# A minibinder against rice Expansin-A10

The binder covered an exposed strand of the expansin-like EG45 domain of Expansin-A10 from Oryza sativa subsp. japonica, along with nearby loops that mixed nonpolar, polar and acidic side chains.

Target sequence: GGACGFGDLGKHGYGMATVGLSTALFERGAACGGCYEVKCVDDLKYCLPGTSIVVTATNFCAPNFGLPADAGGVCNPPNHHFLLPIQSFEKIALWKAGVMPIQYRRVNCLRDGG

Starting binder, 94 residues: MKKRKAEVIIKGKNFVKLYKVPAEDFLSLFEKPSGELREALERLLSELSPEERKRFEKALRNFLEDYKEDDEDDEWGLIFPFSGGAYFSVRIRP

This is the structural model for those sequences.
């Protein structure tokens, strides 16, 4: 399962709405289960206008000190980084964008099972 | 209490600056004539192409506007990577 110990993410209703957080944002697991609204903010041709997603922090995006931050070490400290699964990324930006600027806010998670 | 903090990362070609300042200081960044945070930001801006600078400044001003209009007491953030490894982020939280 994810670094937060949720096991099979499909069984918790999270599906494709998960995210990994870099060290500075993950805070040793304190962020686990938190929900964030994320949108693409670079107006070049990559952002899908008027879109945002809500994702749940379920995974840790580990540093890779063998790579520079702009080439695969995107989660190296001190960086703040949201590692979005491709299915979530595609909802707010063209997949060819790769690494995109974002704006985010902490939000209440959607209630499930009402 | 007005004790929300802005955690700011400004990374240029040959420098990295980390700040933790009252959110008010960050939110009024463009209204103040100087300060360590302002100087670090201007140093970063001087390393950007005109196009990257324009994109970033627009995103930052929009972020500041959105934050000021939202009365939620939650965490907000902007994360803006640049070509060549330069980097800006801000995280505003209680």
């Amino acid at each position: 399962g994810g670094a937060c110990g949720f096991g099979d993410l499909g069984k918790h209703g999270y599906g494709m709405a998960t995210v990994g957080l870099s060290t500075a944002l993950f805070e040793r697991g304190a962020a686990c289960g938190g929900c964030y609204e994320v949108k693409c903010v670079d107006d070049l041709k990559y952002c899908l206008p008027g879109t945002s997603i809500v994702v749940t922090a379920t995974n840790f995006c580990a540093p890779n000190f063998g790579l520079p931050a702009d080439a695969g070490g995107v989660c190296n400290p001190p960086n703040h980084h949201f590692l979005l699964p491709i299915q979530s990324f595609e909802k707010i930006a063209l997949w060819k964008a790769g690494v995109m600027p974002i704006q985010y806010r902490r939000v209440n998670c959607l209630r499930d099972g009402g | 209490m007005k004790k929300r903090k802005a955690e700011v990362i400004i990374k240029g070609k040959n420098f990295v600056k980390l700040y933790k300042v009252p959110a008010e200081d960050f939110l009024s960044l463009f209204e103040k004539p100087s300060g360590e945070l302002r100087e670090a930001l201007e140093r970063l801006l001087s390393e950007l192409s005109p196009e990257e600078r324009k994109r970033f400044e627009k995103a930052l001003r929009n972020f500041l506007e959105d934050y000021k209009e939202d009365d939620e007491d939650d965490e907000w953030g902007l994360i803006f990577p640049f070509s060549g490894g330069a980097y800006f982020s801000v995280r505003i939280r209680p």

Binder strand 3 paired with the target strand around I102 and Y104. Helix 3 faced target V41 to D43, while strand 4 reached target H80 and E27. All structures, and every gain, loss or lack of change, were computed rather than measured. Each mutant was made from the parent sequence, meaning the best design up to that point.

## Helix 3 and the flanks of the sheet

R55H+G85R was predicted to be tolerated, with no advantage, and was not kept. Histidine still lay against target L44 but lacked the arginine's salt bridge to target D42. Meanwhile, binder R85 formed a salt bridge with target D70, so one charge pair may have offset the other.

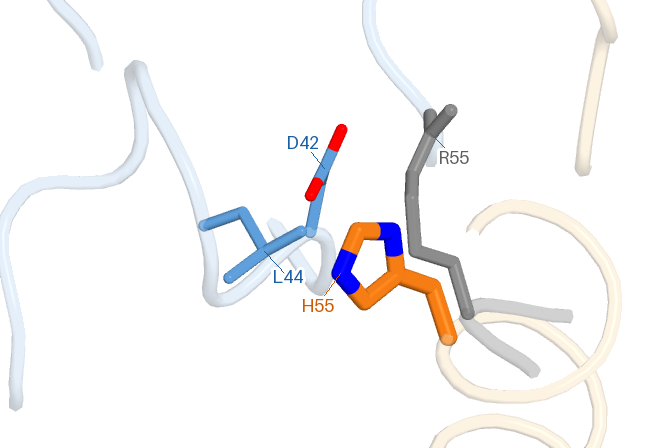
R55H beside target D42 and L44, with the old side chain in gray, the new one in orange and target residues in blue. Here and below, any dashes link polar atoms that lie close in one sampled model; the description keeps to bonds found in a majority of the models.

The mutant D66W+F80E ranked worse. Tryptophan lay across target K39 and Q103 to R105, giving up the aspartate's salt bridge to K39 and hydrogen bond to Q103. Binder E80 still touched target P101 but put a negative charge near target D42. Either the lost polar bonds or the repulsion could have been responsible.

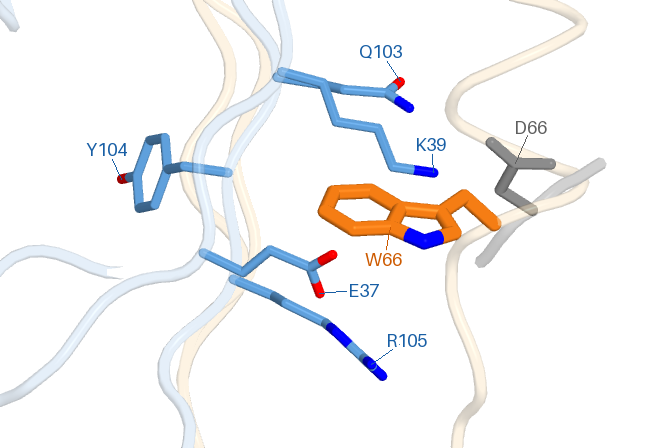
D66W with target K39, Q103, Y104 and R105.

E75F+L78H+R91M gave a predicted loss. Binder F75 traded a hydrogen bond to target Y104 for contact with target Y36, and binder H78 bonded to the backbone of target I102. Methionine retained contact with target H80 but lost the arginine's links to A24, L25 and E27, a plausible cost of removing a positive hydrogen-bond donor.

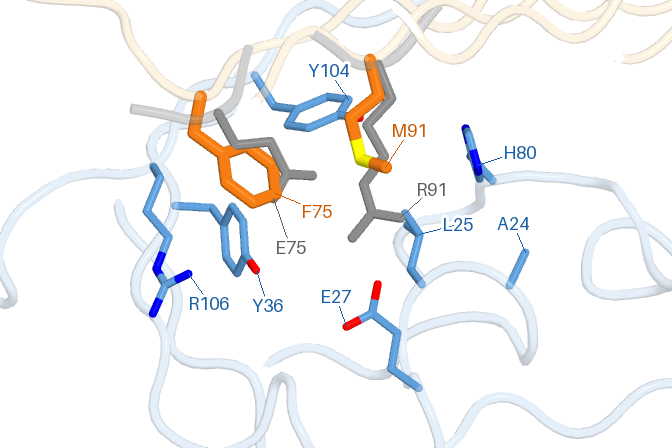
E75F and R91M with target A24, L25, E27, Y36, H80 and Y104.

I9V+A86K ranked level with the parent sequence, which stayed in place. The shorter valine still touched target P78 but no longer reached H80. Binder position 86 made no lasting target contact as either alanine or lysine.

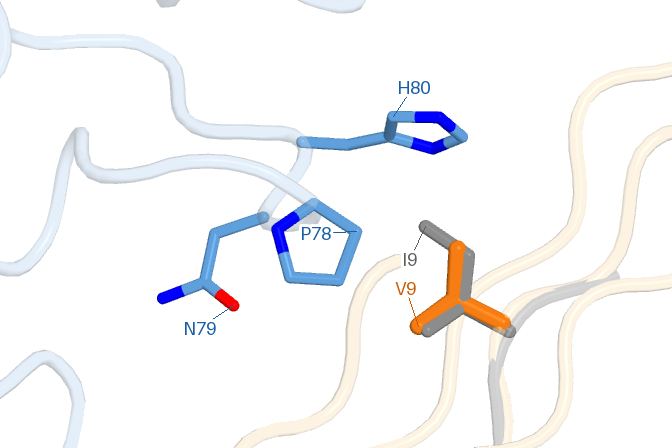
I9V beside target P78, N79 and H80.

## Strand 3 and its neighbors

For R55Y+I79D, the predicted effect was strongly negative. Binder I79 had nestled among target H80, F82, I102 and Y104. Aspartate kept the backbone bond to I102 and bonded to target H81, but lost that packing, and a charge was probably costly in such nonpolar surroundings. Binder Y55 also lost the salt bridge to target D42, although the earlier R55H mutant had tolerated that loss.

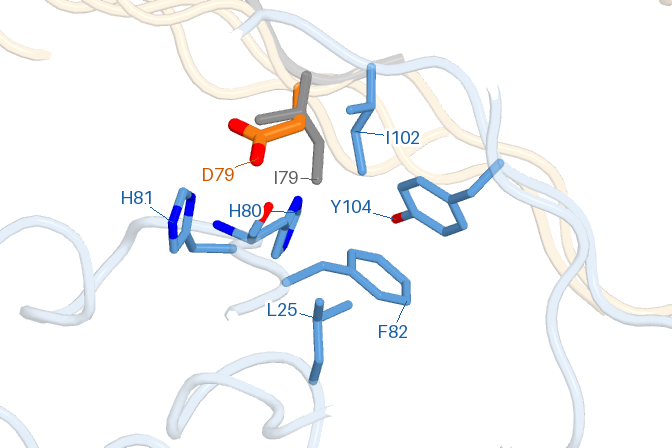
I79D among target H80, H81, F82, I102 and Y104.

I79K+Y87S was expected to reduce affinity. Lysine touched target H80 and bonded to its backbone, but no longer packed against F82, I102 or Y104. The small serine lost the tyrosine's contacts with target N79 and H80. Both replacements thinned the interface, so either could have contributed.

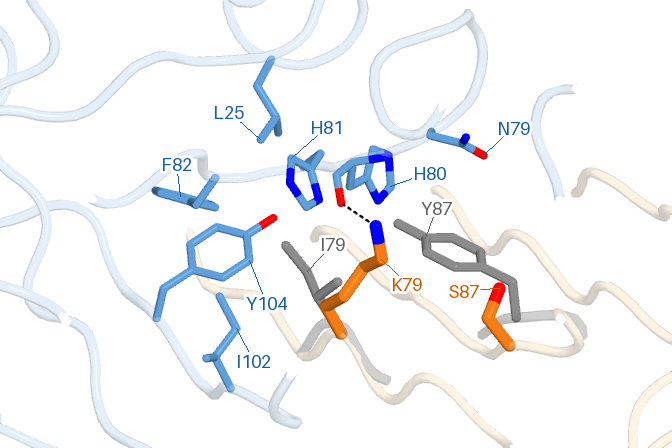
I79K and Y87S with target N79, H80, F82, I102 and Y104.

A large predicted loss followed I79Y+F80Q. The binder could not be placed reliably on the target, leaving no new contacts to interpret. Tyrosine may have been too bulky for the isoleucine's site, and glutamine may have been a poor substitute for phenylalanine against target P101.

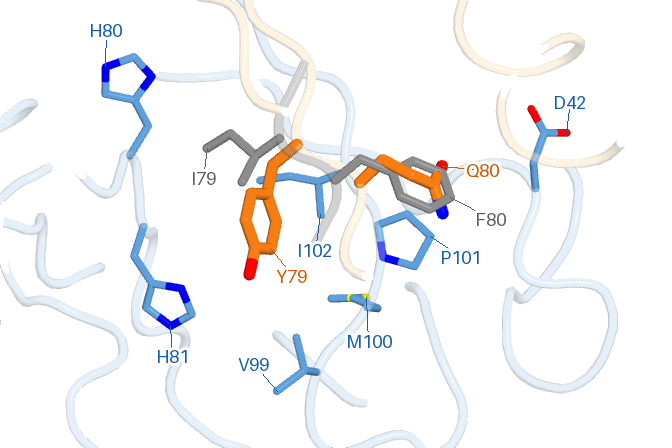
I79Y and F80Q near target H80, H81 and V99 to I102.

D74E+L78E+R91N was predicted to be damaging. Binder E74 only grazed target R106. Binder E78 gained a hydrogen bond to target Q103 but approached the similarly charged D42. Asparagine bonded to target Y104 in place of the arginine's contacts, including the salt bridge to target E27. Poorer charge matching was a likely explanation.

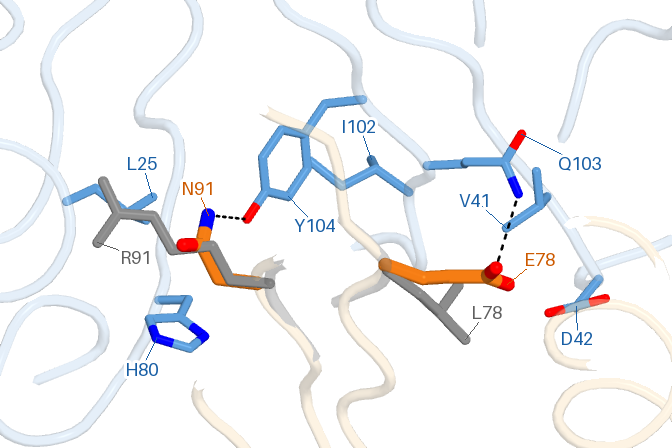
L78E and R91N with target V41, D42, H80, Q103 and Y104.

## The sheet and the loop leading into strand 3

I9V+D74N gave a slight predicted gain and became the parent sequence. Valine again touched target P78 alone, while asparagine only brushed target R105 and R106. Elsewhere, binder K11 gained a hydrogen bond to target N79, and binder D70 lost its salt bridge to target R105. Each I9V mutant carried another replacement, so the source of the gain remained uncertain.

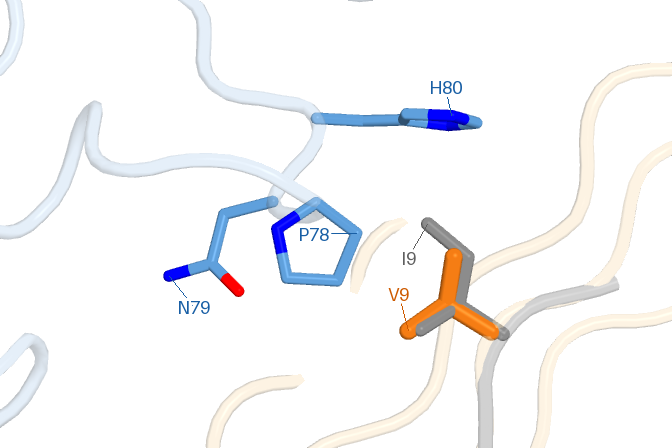
I9V next to the target loop at P78 to H80.

The mutant V9M+G77I+F80W ranked far worse and yielded no trustworthy arrangement of the complex. In the parent sequence, binder G77 had paired with target Y104 through the backbone. A branched side chain there might have obstructed strand pairing, but the larger residues at binder positions 9 and 80 could also have interfered.

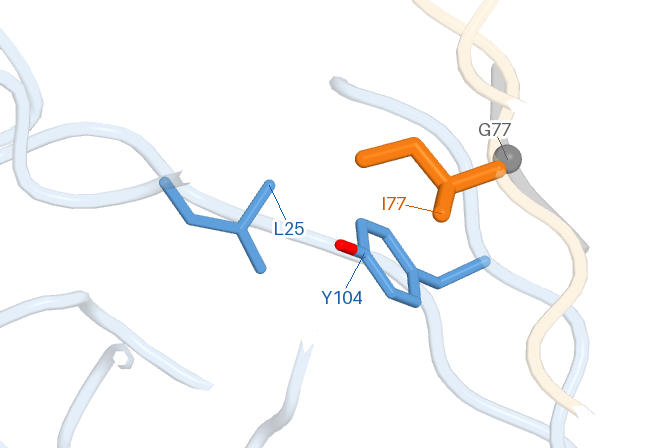
G77I with target L25 and Y104.

L44F+S89A was expected to enhance affinity, and both replacements were carried forward. Alanine stayed against target H80 without the serine's hydrogen bond, suggesting that this bond was dispensable. Binder position 44, in helix 2, had no persistent target contact before or after. The contacts did not explain the gain.

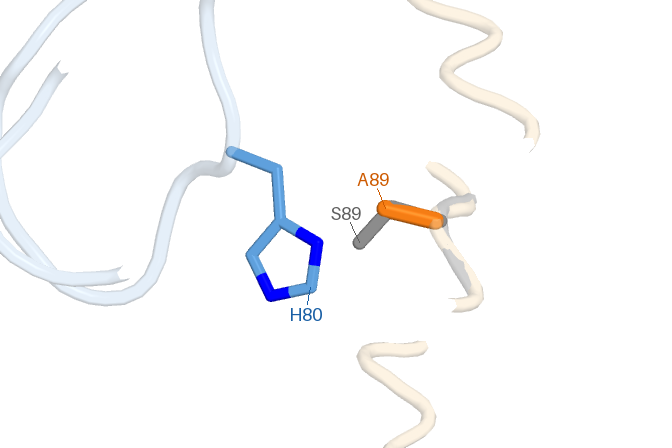
S89A beside target H80.

The predicted effect of L78F+F82L+Y87H was neutral, and the parent sequence was retained. Histidine preserved the tyrosine's contact with target N79 and its hydrogen bond to the H80 backbone, consistent with one polar ring standing in for another. Binder position 78 still only skimmed the target, and binder position 82 remained without a stable contact.

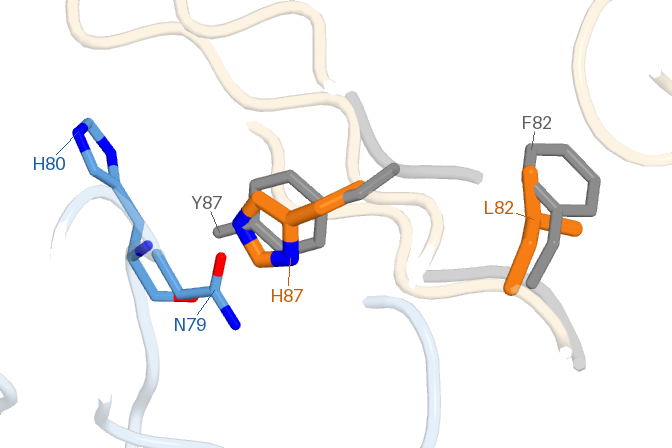
Y87H and F82L with target N79 and H80.

## The helices and the surrounding strands

Y19L+L41Y was predicted to be tolerated but offered no gain and was not adopted. Neither binder position, in strand 2 and helix 2 respectively, engaged the target consistently before or after replacement, which fitted the unchanged ranking.

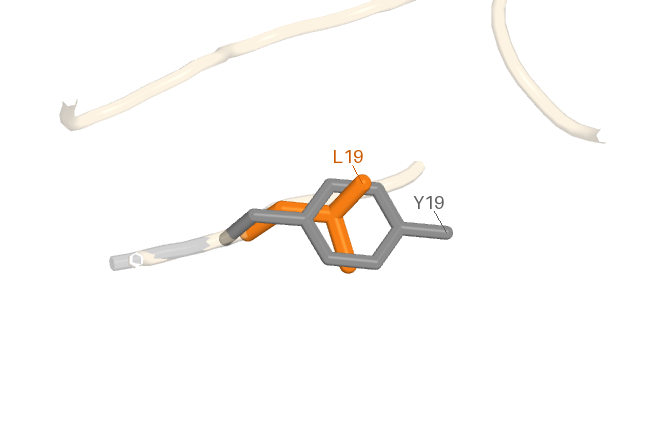
Y19L, with no target residue near enough to be drawn.

E75D+P81R+R91E had a negative predicted effect. Binder D75 kept the backbone bond to target R106 but left Y104. Arginine at binder position 81 bonded to target H81 while losing the proline's packing against M100 and P101. Binder E91 bonded to target Y104 but faced E27 with a like charge, probably turning attraction into repulsion.

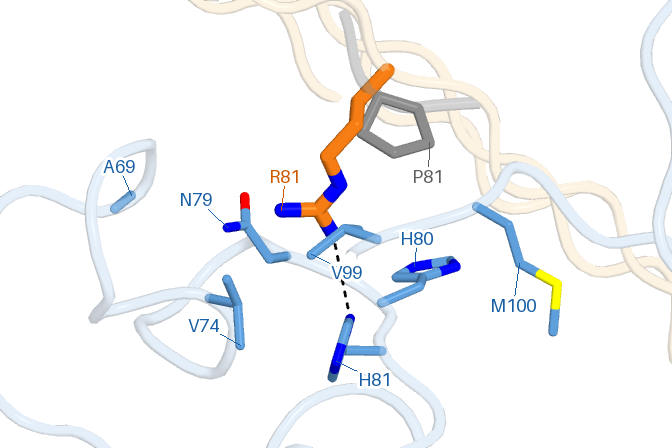
P81R with target H81, V99 and M100.

L18M+A59I+A89N was predicted to be slightly advantageous and was kept. Methionine maintained the contact with target P78, and isoleucine extended the alanine's reach from target V41 to D42. Asparagine stayed against target H80 and added a hydrogen bond to N79. These additions may have outweighed losses elsewhere, including the salt bridge from binder D66 to target K39, though no replacement was tested alone.

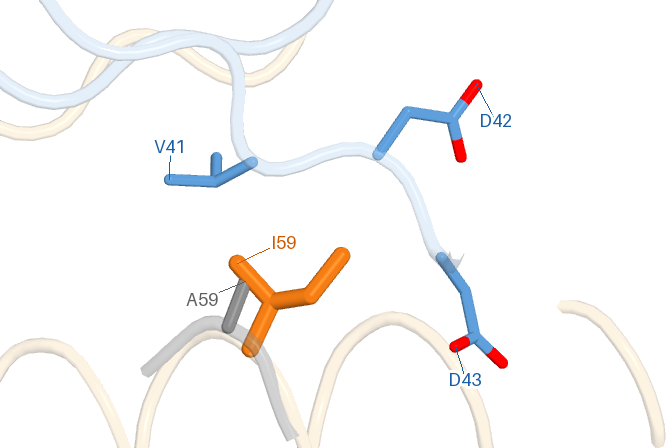
A59I beside target V41, D42 and D43.

## The interface as a whole

The best design carried I9V+L18M+L44F+A59I+D74N+S89N. It ranked far better than the starting binder, and its interface was predicted with confidence.

Final sequence: MKKRKAEVVIKGKNFVKMYKVPAEDFLSLFEKPSGELREALERFLSELSPEERKRFEKILRNFLEDYKEDDEDNEWGLIFPFSGGAYFNVRIRP

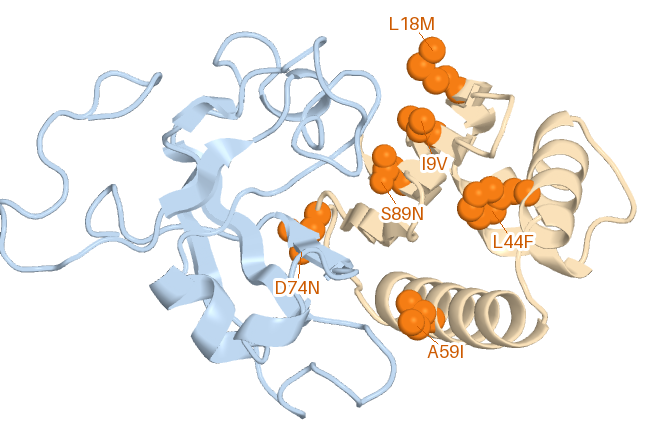
The final complex, with the target in pale blue, the binder in pale orange and side chains that differ from the start as orange spheres.

The predictions favored a binder that paired its backbone at E75, G77 and I79 with target R106, Y104 and I102. Because replacements came in groups, the side-chain preferences were inferences. The clearest were a branched nonpolar residue at binder position 79 and arginine at 91, which joined binder R93 opposite target E27. Every mutant that altered 79 or 91 ranked worse.

Around that core, the favored binder had nonpolar side chains at 9, 16 and 18 against target P78, at 59 against target V41, and at 80 and 81 along target V99 to P101. A hydrogen-bonding ring suited binder position 87, while 89 accepted alanine or asparagine against target H80. The predictions argued against a charge or a large ring at binder position 79, loss of the positive charge at 91, acidic residues at 78 or 80 near target D42 and, less certainly, added bulk at binder G77.